# Fitting a nanobody to a bacterial nuclease domain

A protein surface that mixes exposed backbone, charged groups and oily side chains poses a chemical problem: a binder must cover the oily parts while giving polar groups partners to replace the water they lose. Here that surface is formed by strands and loops of a bacterial Phage-Barnase-EndoU-ColicinE5/D-RelE like nuclease 2 domain-containing protein.

Target sequence: MTEQFFCSYLGSEVELTQERKKHILQRHPDLPTAYLELIADTLNQPDQVRRDVRFENTLLFSRWFATLRKGKYAVVAVVSDTFPLERHWIVTAYISRKITQGEIIWTRS

Starting nanobody: QVQLQESGGGLVAAGGSLRLSCAASGNVSSIRLIGWYRQAPGKERELVASILAGVLSSYADSVKGRFTISRDNAKNTVYLAMASLKPEDTAVYYCAAILRSSSGPRELREEDFDYWGQGTQVTVSS

This is the structural model for those sequences.
């Protein structure tokens, strides 16, 4: 079943397909069991948004979670299309101590 | 509350380039999406390019690779750079804006745009 997450920065829902969930868990086995809550919180209230200039219409949403071991960022990569149908979907998500990819385009004040 | 003013139209030879500008004024912080429509004589108005949140761009197949939409944050201006122009690009070009809207996937329809500019004529000679 496809999940939907509200993204405050985009003002729209972002989808996560079952195929993408499987991919994320396979690629990032260090994600906690509650990783869907991390994704939801990160999209709903990100700390920073970055543009991944390597790909068209790809944004990286990040949020710090002190509750993760030693504190870590959650990073959610979202691809968008706005024509003819506005659509946003998660291509990957992970946790990391630092974020080295992308250009910051927005920071929570 | 939002005013949009197009400029940059004119006559250009086939294969040439032209850059349209859409200057926004008024409550510009509320603009979520800017789109460029065009309407050729005897045809329906069509959306050819859009920019969401100033950074996410999309294009109709008929212009992909030839047109580029971009935004200058400092000037509240959206540009449509048109290259490799063809006679079939001849049309009145309109910029239009959607203010904050509800969430969820949706088709962008002409009636969803809250504000429109007056239009600028582009004529591509053969």
């Amino acid at each position: 079943m496809t999940e939907q997450f509200f993204c405050s920065y985009l003002g729209s829902e972002v989808e996560l397909t079952q195929e993408r969930k499987k991919h994320i868990l396979q690629r990032h086995p260090d994600l906690p069991t509650a990783y869907l809550e991390l994704i939801a919180d990160t999209l709903n209230q990100p700390d920073q948004v970055r543009r991944d200039v390597r790909f068209e219409n790809t944004l990286l949403f990040s949020r710090w979670f002190a509750t993760l071991r030693k504190g870590k960022y959650a990073v959610v990569a979202v691809v968008s299309d706005t024509f003819p149908l506005e659509r946003h979907w998660i291509v990957t998500a992970y946790i990391s101590r630092k974020i080295t990819q992308g250009e910051i385009i927005w920071t929570r004040s | 509350q939002v005013q949009l003013q197009e400029s940059g139209g004119g006559l250009v030879a086939a294969g040439g380039s032209l850059r349209l500008s859409c200057a926004a004024s008024g409550n510009v912080s509320s603009i979520r999406l800017i789109g460029w429509y065009r309407q050729a004589p005897g045809k329906e108005r069509e959306l050819v390019a859009s920019i969401l949140a100033g950074v996410l761009s999309s294009y109709a197949d008929s212009v992909k690779g030839r047109f580029t939409i971009s935004r200058d944050n400092a000037k509240n201006t959206v540009y449509l750079a048109m290259a490799s122009l063809k006679p079939e690009d001849t049309a009145v070009y309109y910029c239009a804006a959607i203010l904050r809207s509800s969430s969820g996937p949706r088709e962008l329809r002409e009636e969803d745009f809250d504000y429109w500019g007056q239009g600028t004529q582009v004529t591509v000679s053969s």

Nothing here is measured; all structures and binding effects are computed. Each round mutates the template, meaning the best design so far. Numbering runs sequentially along each chain, not by an antibody scheme. Residues belong to the nanobody unless marked as the target's.

## Round 1: R32Y and E107W

The R32Y/E107W variant should bind far less tightly than the template. R32, in CDR1, forms a salt bridge with target E86 and a hydrogen bond to the backbone of target L10. E107, in CDR3, only grazes target P84 and L85. The variant cannot be placed reliably, so lost charge and added bulk both remain suspects.

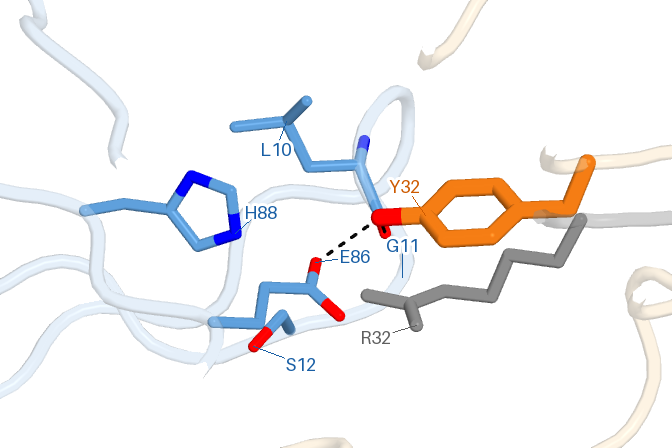
R32Y near target L10 and E86, with the old side chain gray, the new one orange and target residues blue. Dashes in these pictures mark polar contacts in a single prediction; the text counts only contacts that most of the models share.

## Round 2: R32N and S103M

The predicted effect of R32N with S103M is a large reduction in binding. Asparagine is short and neutral, so it cannot reproduce the salt bridge of R32, while methionine enlarges a CDR3 residue resting against target E13. Again, no dependable structure emerges.

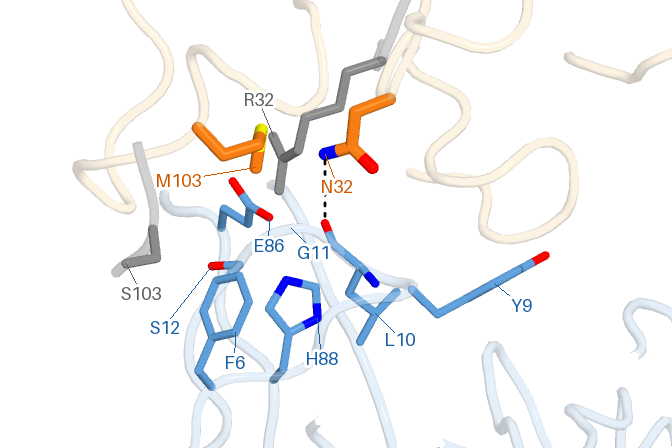
R32N and S103M beside target L10, G11, S12 and E86.

## Round 3: S103D

S103D leaves predicted binding about where it was. Serine touches target E13, whereas aspartate keeps no lasting contact. That contact therefore seems dispensable, and the template stands.

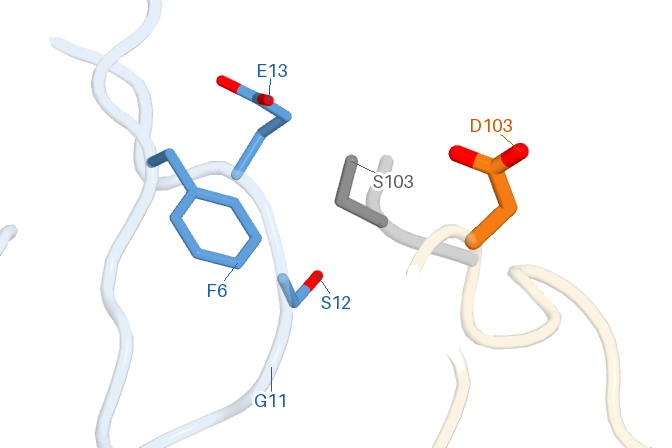
S103D near target G11, S12 and E13.

## Round 4: L33I, L56I and S101K

For L33I, L56I and S101K together, the affinity prediction is a large improvement. In CDR1, I33 brushes target E86, where leucine had no steady contact. In CDR2, I56 keeps leucine's partners, target N57, L59 and S80. In CDR3, S101 only skims target G11, but K101 lies against both G11 and F6, plausibly using its long hydrocarbon stem. R32 also settles against target L10 and G11, and L52 against target L10. No mutation can be credited alone, and all three enter the template.

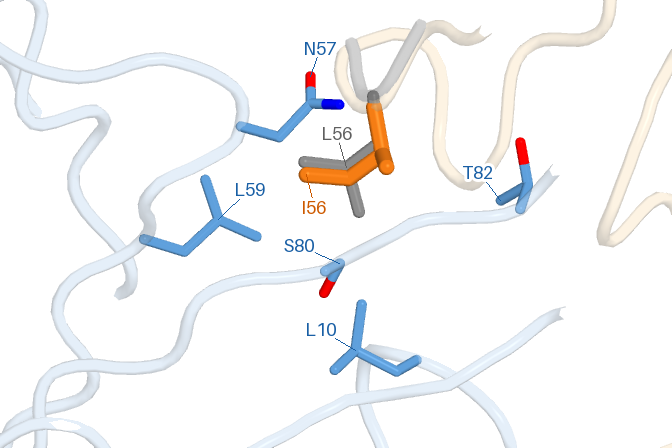
L56I among target N57, L59 and S80.

## Round 5: R32N, S57N and S102T

The forecast for R32N, S57N and S102T is that binding goes sharply down. Besides removing the arginine, they alter two residues that hydrogen-bond through their backbones: S57 in CDR2 to target N57, and S102 in CDR3 to target G11. The complex is too uncertain to show which bonds survive.

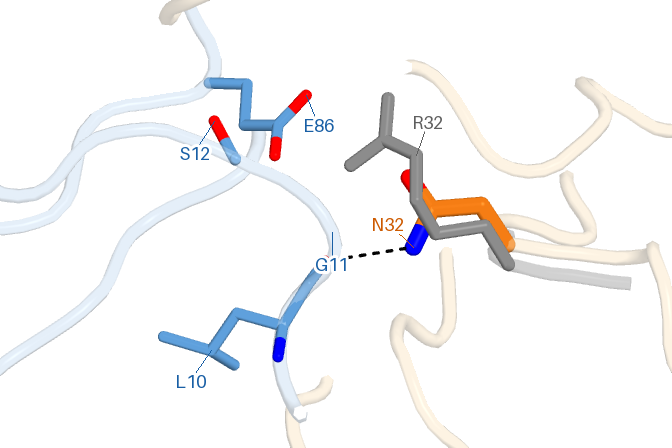
R32N near target L10, G11 and E86.

## Round 6: S57N

The S57N variant should bind about as well as the template, which is retained. The backbone bond to target N57 persists, although L52 loses touch with target L10. This points to R32N or S102T as the likelier trouble in round 5.

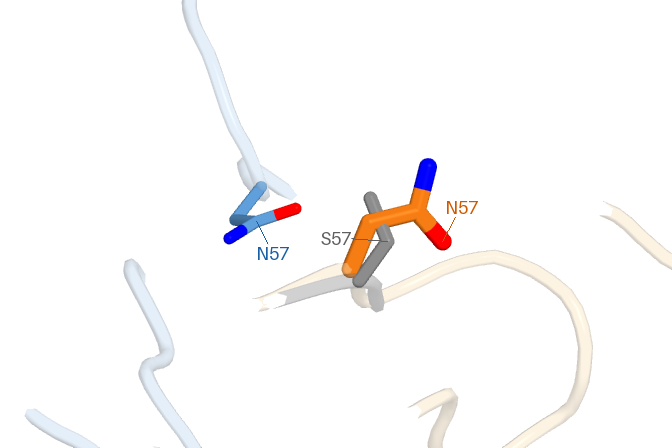
S57N beside target N57.

## Round 7: S57T

The predicted effect of S57T is an improvement, and it joins the template. The same backbone bond remains, while R32 stops packing against target L10 and S58 against target T82, so contacts do not explain the gain. Threonine's branched side chain may favor an extended backbone more than serine or asparagine does.

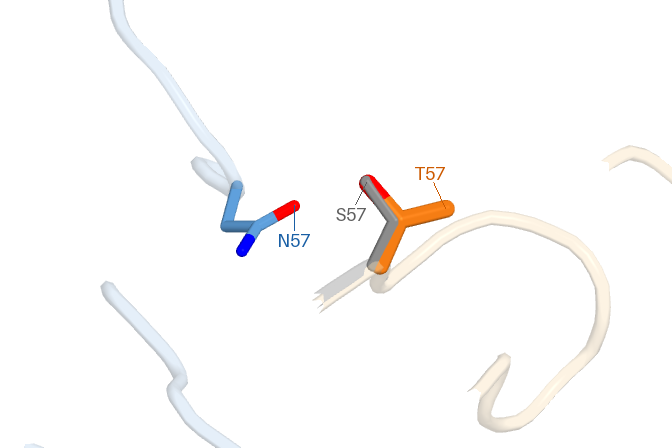
S57T beside target N57.

## Round 8: I56F

I56F greatly impairs predicted binding. Isoleucine nestles among target N57, L59 and S80, but the phenylalanine variant has no trustworthy placement. A rigid ring is probably too large for a space that accepts leucine and isoleucine.

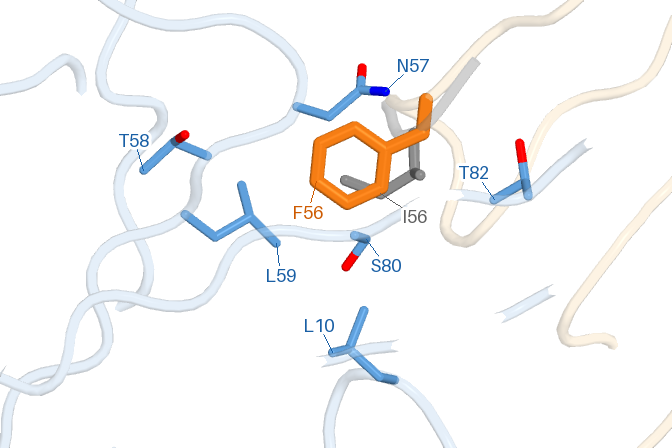
I56F near target N57, L59 and S80.

## Round 9: R32W and P105R

For R32W with P105R, the affinity prediction is a steep decline. W32 keeps the bond to the backbone of target L10 and touches target E86, but cannot form a salt bridge. In CDR3, P105 rests against target E15, L85 and R87. R105 pairs with target E15 but brings its positive charge close to target R87. K101 also loses target F6, and S102 its backbone bond to target G11. A new salt bridge need not repay such disruption.

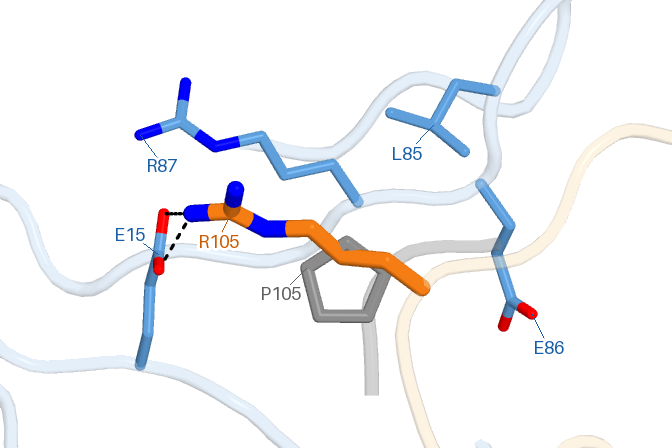
P105R among target E15, L85 and R87.

## Round 10: E107L

The forecast for E107L is that binding falls steeply. Leucine packs against target P84 and L85, which glutamate only grazed, yet R32 loses its hydrogen bond to the backbone of target L10. In this template, better local packing may come at the expense of the fit elsewhere.

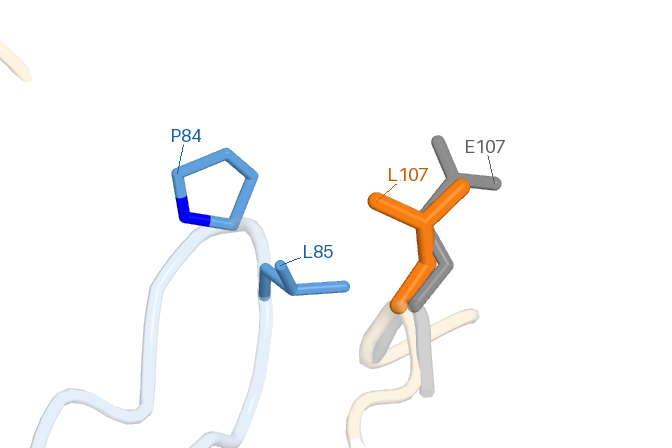
E107L beside target P84 and L85.

## Round 11: V55Y, Y59F and K101L

The V55Y/Y59F/K101L variant should bind much less tightly than the template. In CDR2, V55 sits against target L59 and I105, while Y59 scarcely reaches target F83. K101 covers target F6 and G11. Crowding by Y55 or loss of the lysine could be responsible, but there is no reliable structure to decide.

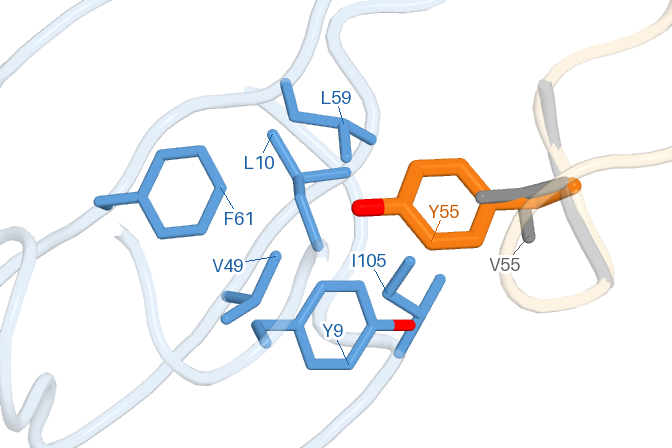
V55Y laid onto the earlier design's pose, near target L59 and I105.

## Round 12: G104N

The predicted effect of G104N is a reduction in binding. This CDR3 glycine lightly touches target Q4, E13 and E86. Asparagine adds a hydrogen bond to the backbone of target G11, but R32 stops packing against target G11, L52 loses target H88, and K101 loses target F6. The loop may need glycine's small size or flexibility.

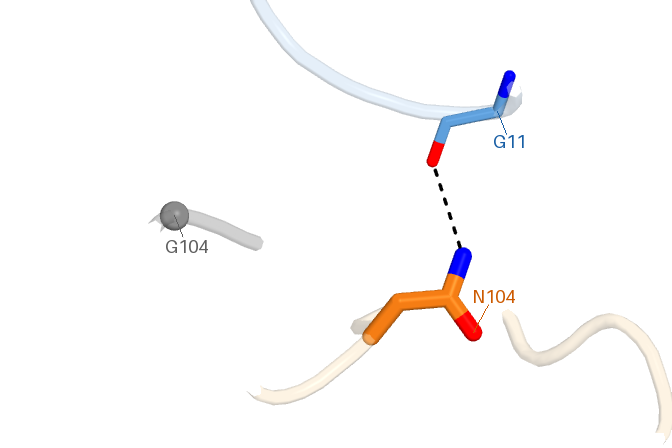
G104N near target G11, with the old binder laid onto the new pose.

## Round 13: R32S, I33F and Y59W

R32S, I33F and Y59W together severely weaken predicted binding. Serine lacks the reach and charge to pair with target E86 as arginine does, and larger rings replace two residues that make only glancing contact. With no credible complex, these effects cannot be separated.

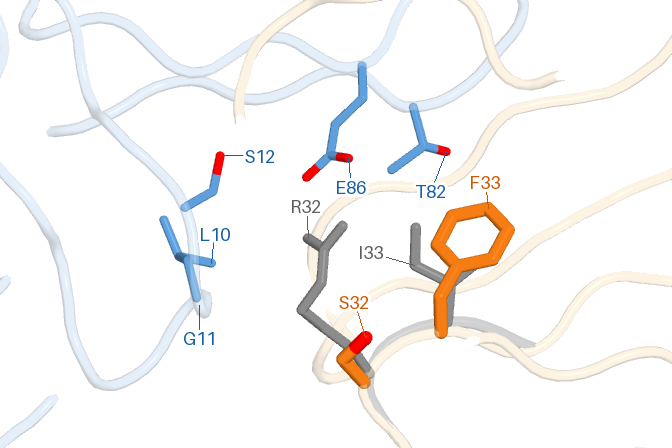
R32S and I33F laid onto the earlier design's pose, near target L10 and E86.

## Round 14: I56V

For I56V, the affinity prediction is a decline. Valine, one carbon smaller, still meets target N57 and S80 but no longer reaches target L59. Together with round 8, this suggests a narrow size preference.

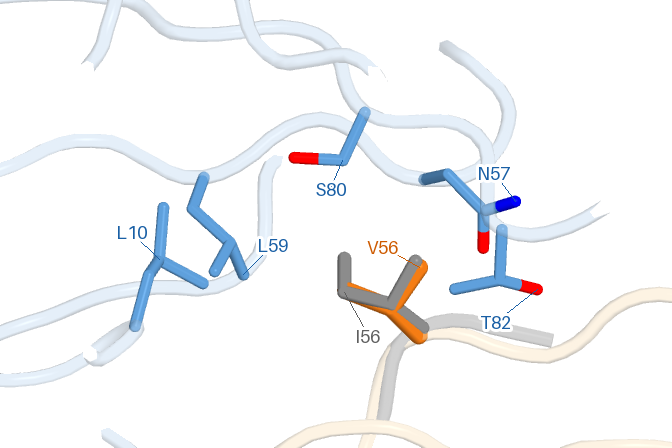
I56V among target N57, L59 and S80.

## Round 15: V55I, K101S and P105Y

The forecast for V55I, K101S and P105Y is a large drop in binding. I55 keeps valine's partners and adds target R51. However, S101 gives up target F6, Y105 lacks proline's contact with target L85, and S102 loses a backbone bond to target E13. The cost seems to lie in CDR3, though no mutation is isolated.

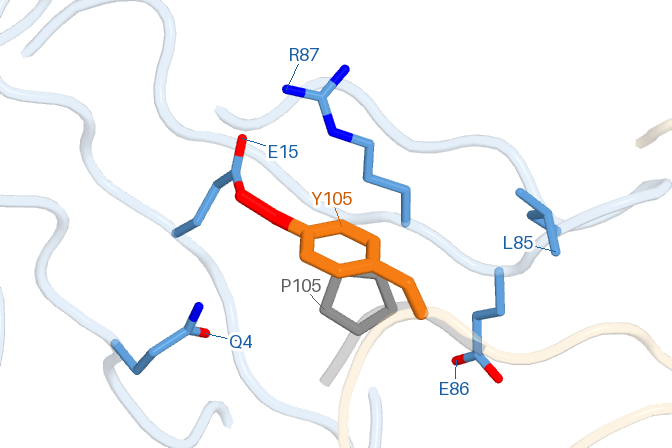
P105Y near target E15, L85 and R87.

## Round 16: R32Y, Y59R and E107D

The R32Y/Y59R/E107D variant should bind far more weakly than the template. Y32 hydrogen-bonds to target E86 and the backbone of target L10, but without a charge. R59 forms a salt bridge with target E56, and D107 remains peripheral. The nanobody shifts, taking V55 off target L59 and I105, so the new polar contacts apparently fail to compensate.

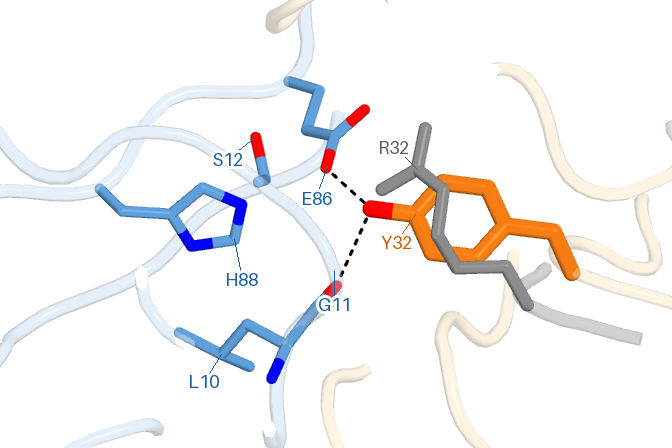
R32Y near target L10 and E86.

## Round 17: S58G and E107L

The predicted effect of S58G with E107L is an improvement, and both are kept. In CDR2, glycine surrenders serine's hydrogen bonds to target T82 and most of its contact with target F83. S50 gains a bond to the backbone of target T82, and I56 now packs against that residue, while L52 leaves target L10 and T82. L107 rests on target P84.

Only S58G separates this variant from round 10, so it turns a large predicted loss into a gain, perhaps by letting CDR2 reseat. Its effect without L107 is untested.

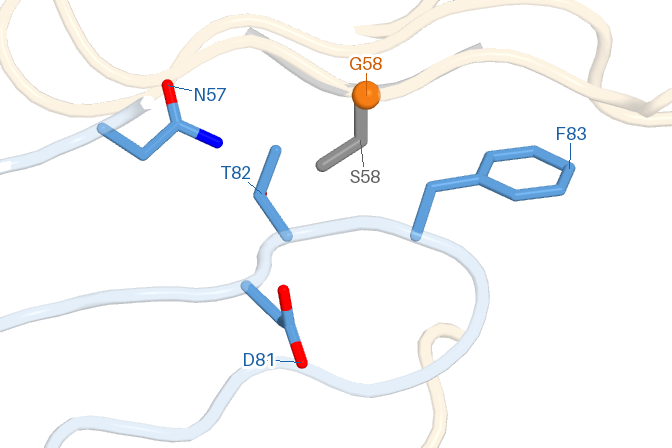
S58G beside target T82 and F83.

## The final design

The best design carries L33I, L56I, S57T, S58G, S101K and E107L. It has a confidently modelled interface and is predicted to bind far better than the starting nanobody.

Final sequence: QVQLQESGGGLVAAGGSLRLSCAASGNVSSIRIIGWYRQAPGKERELVASILAGVITGYADSVKGRFTISRDNAKNTVYLAMASLKPEDTAVYYCAAILRKSSGPRLLREEDFDYWGQGTQVTVSS

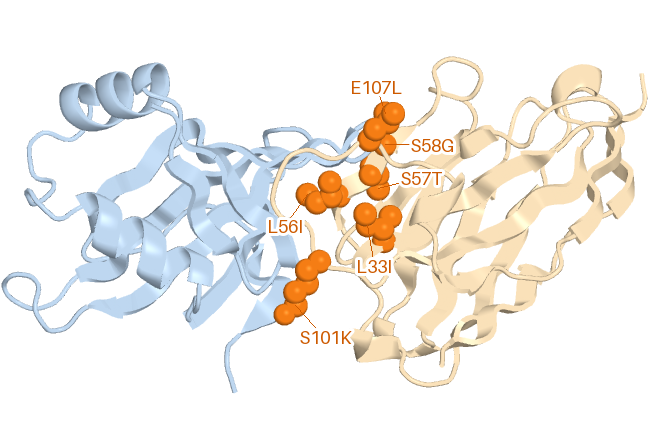
The final complex, with the target pale blue, the nanobody pale orange and side chains that differ from the start shown as orange spheres.

## What this target wants

The predictions favor arginine at 32, pairing with target E86 and bonding to the backbone of target L10 and G11. Every variant lacking it fares far worse, although each carries other mutations too.

In CDR2, they favor a medium-sized aliphatic residue at 56 that reaches target L59, threonine at 57, and glycine at 58 when leucine occupies 107. V55 covers target L59 and I105, S50 bonds to target T82, and framework residues L47 and A60 meet target F83.

In CDR3, the favored design has a long lysine at 101 against target F6, glycine at 104 and proline at 105. The backbones of S102, R106 and L108 pair with the target's, and R106 also forms a salt bridge with target E86.

The predictions discourage a ring or a shortened side chain at 56, leucine at 107 while serine remains at 58, and new polar contacts that displace established packing.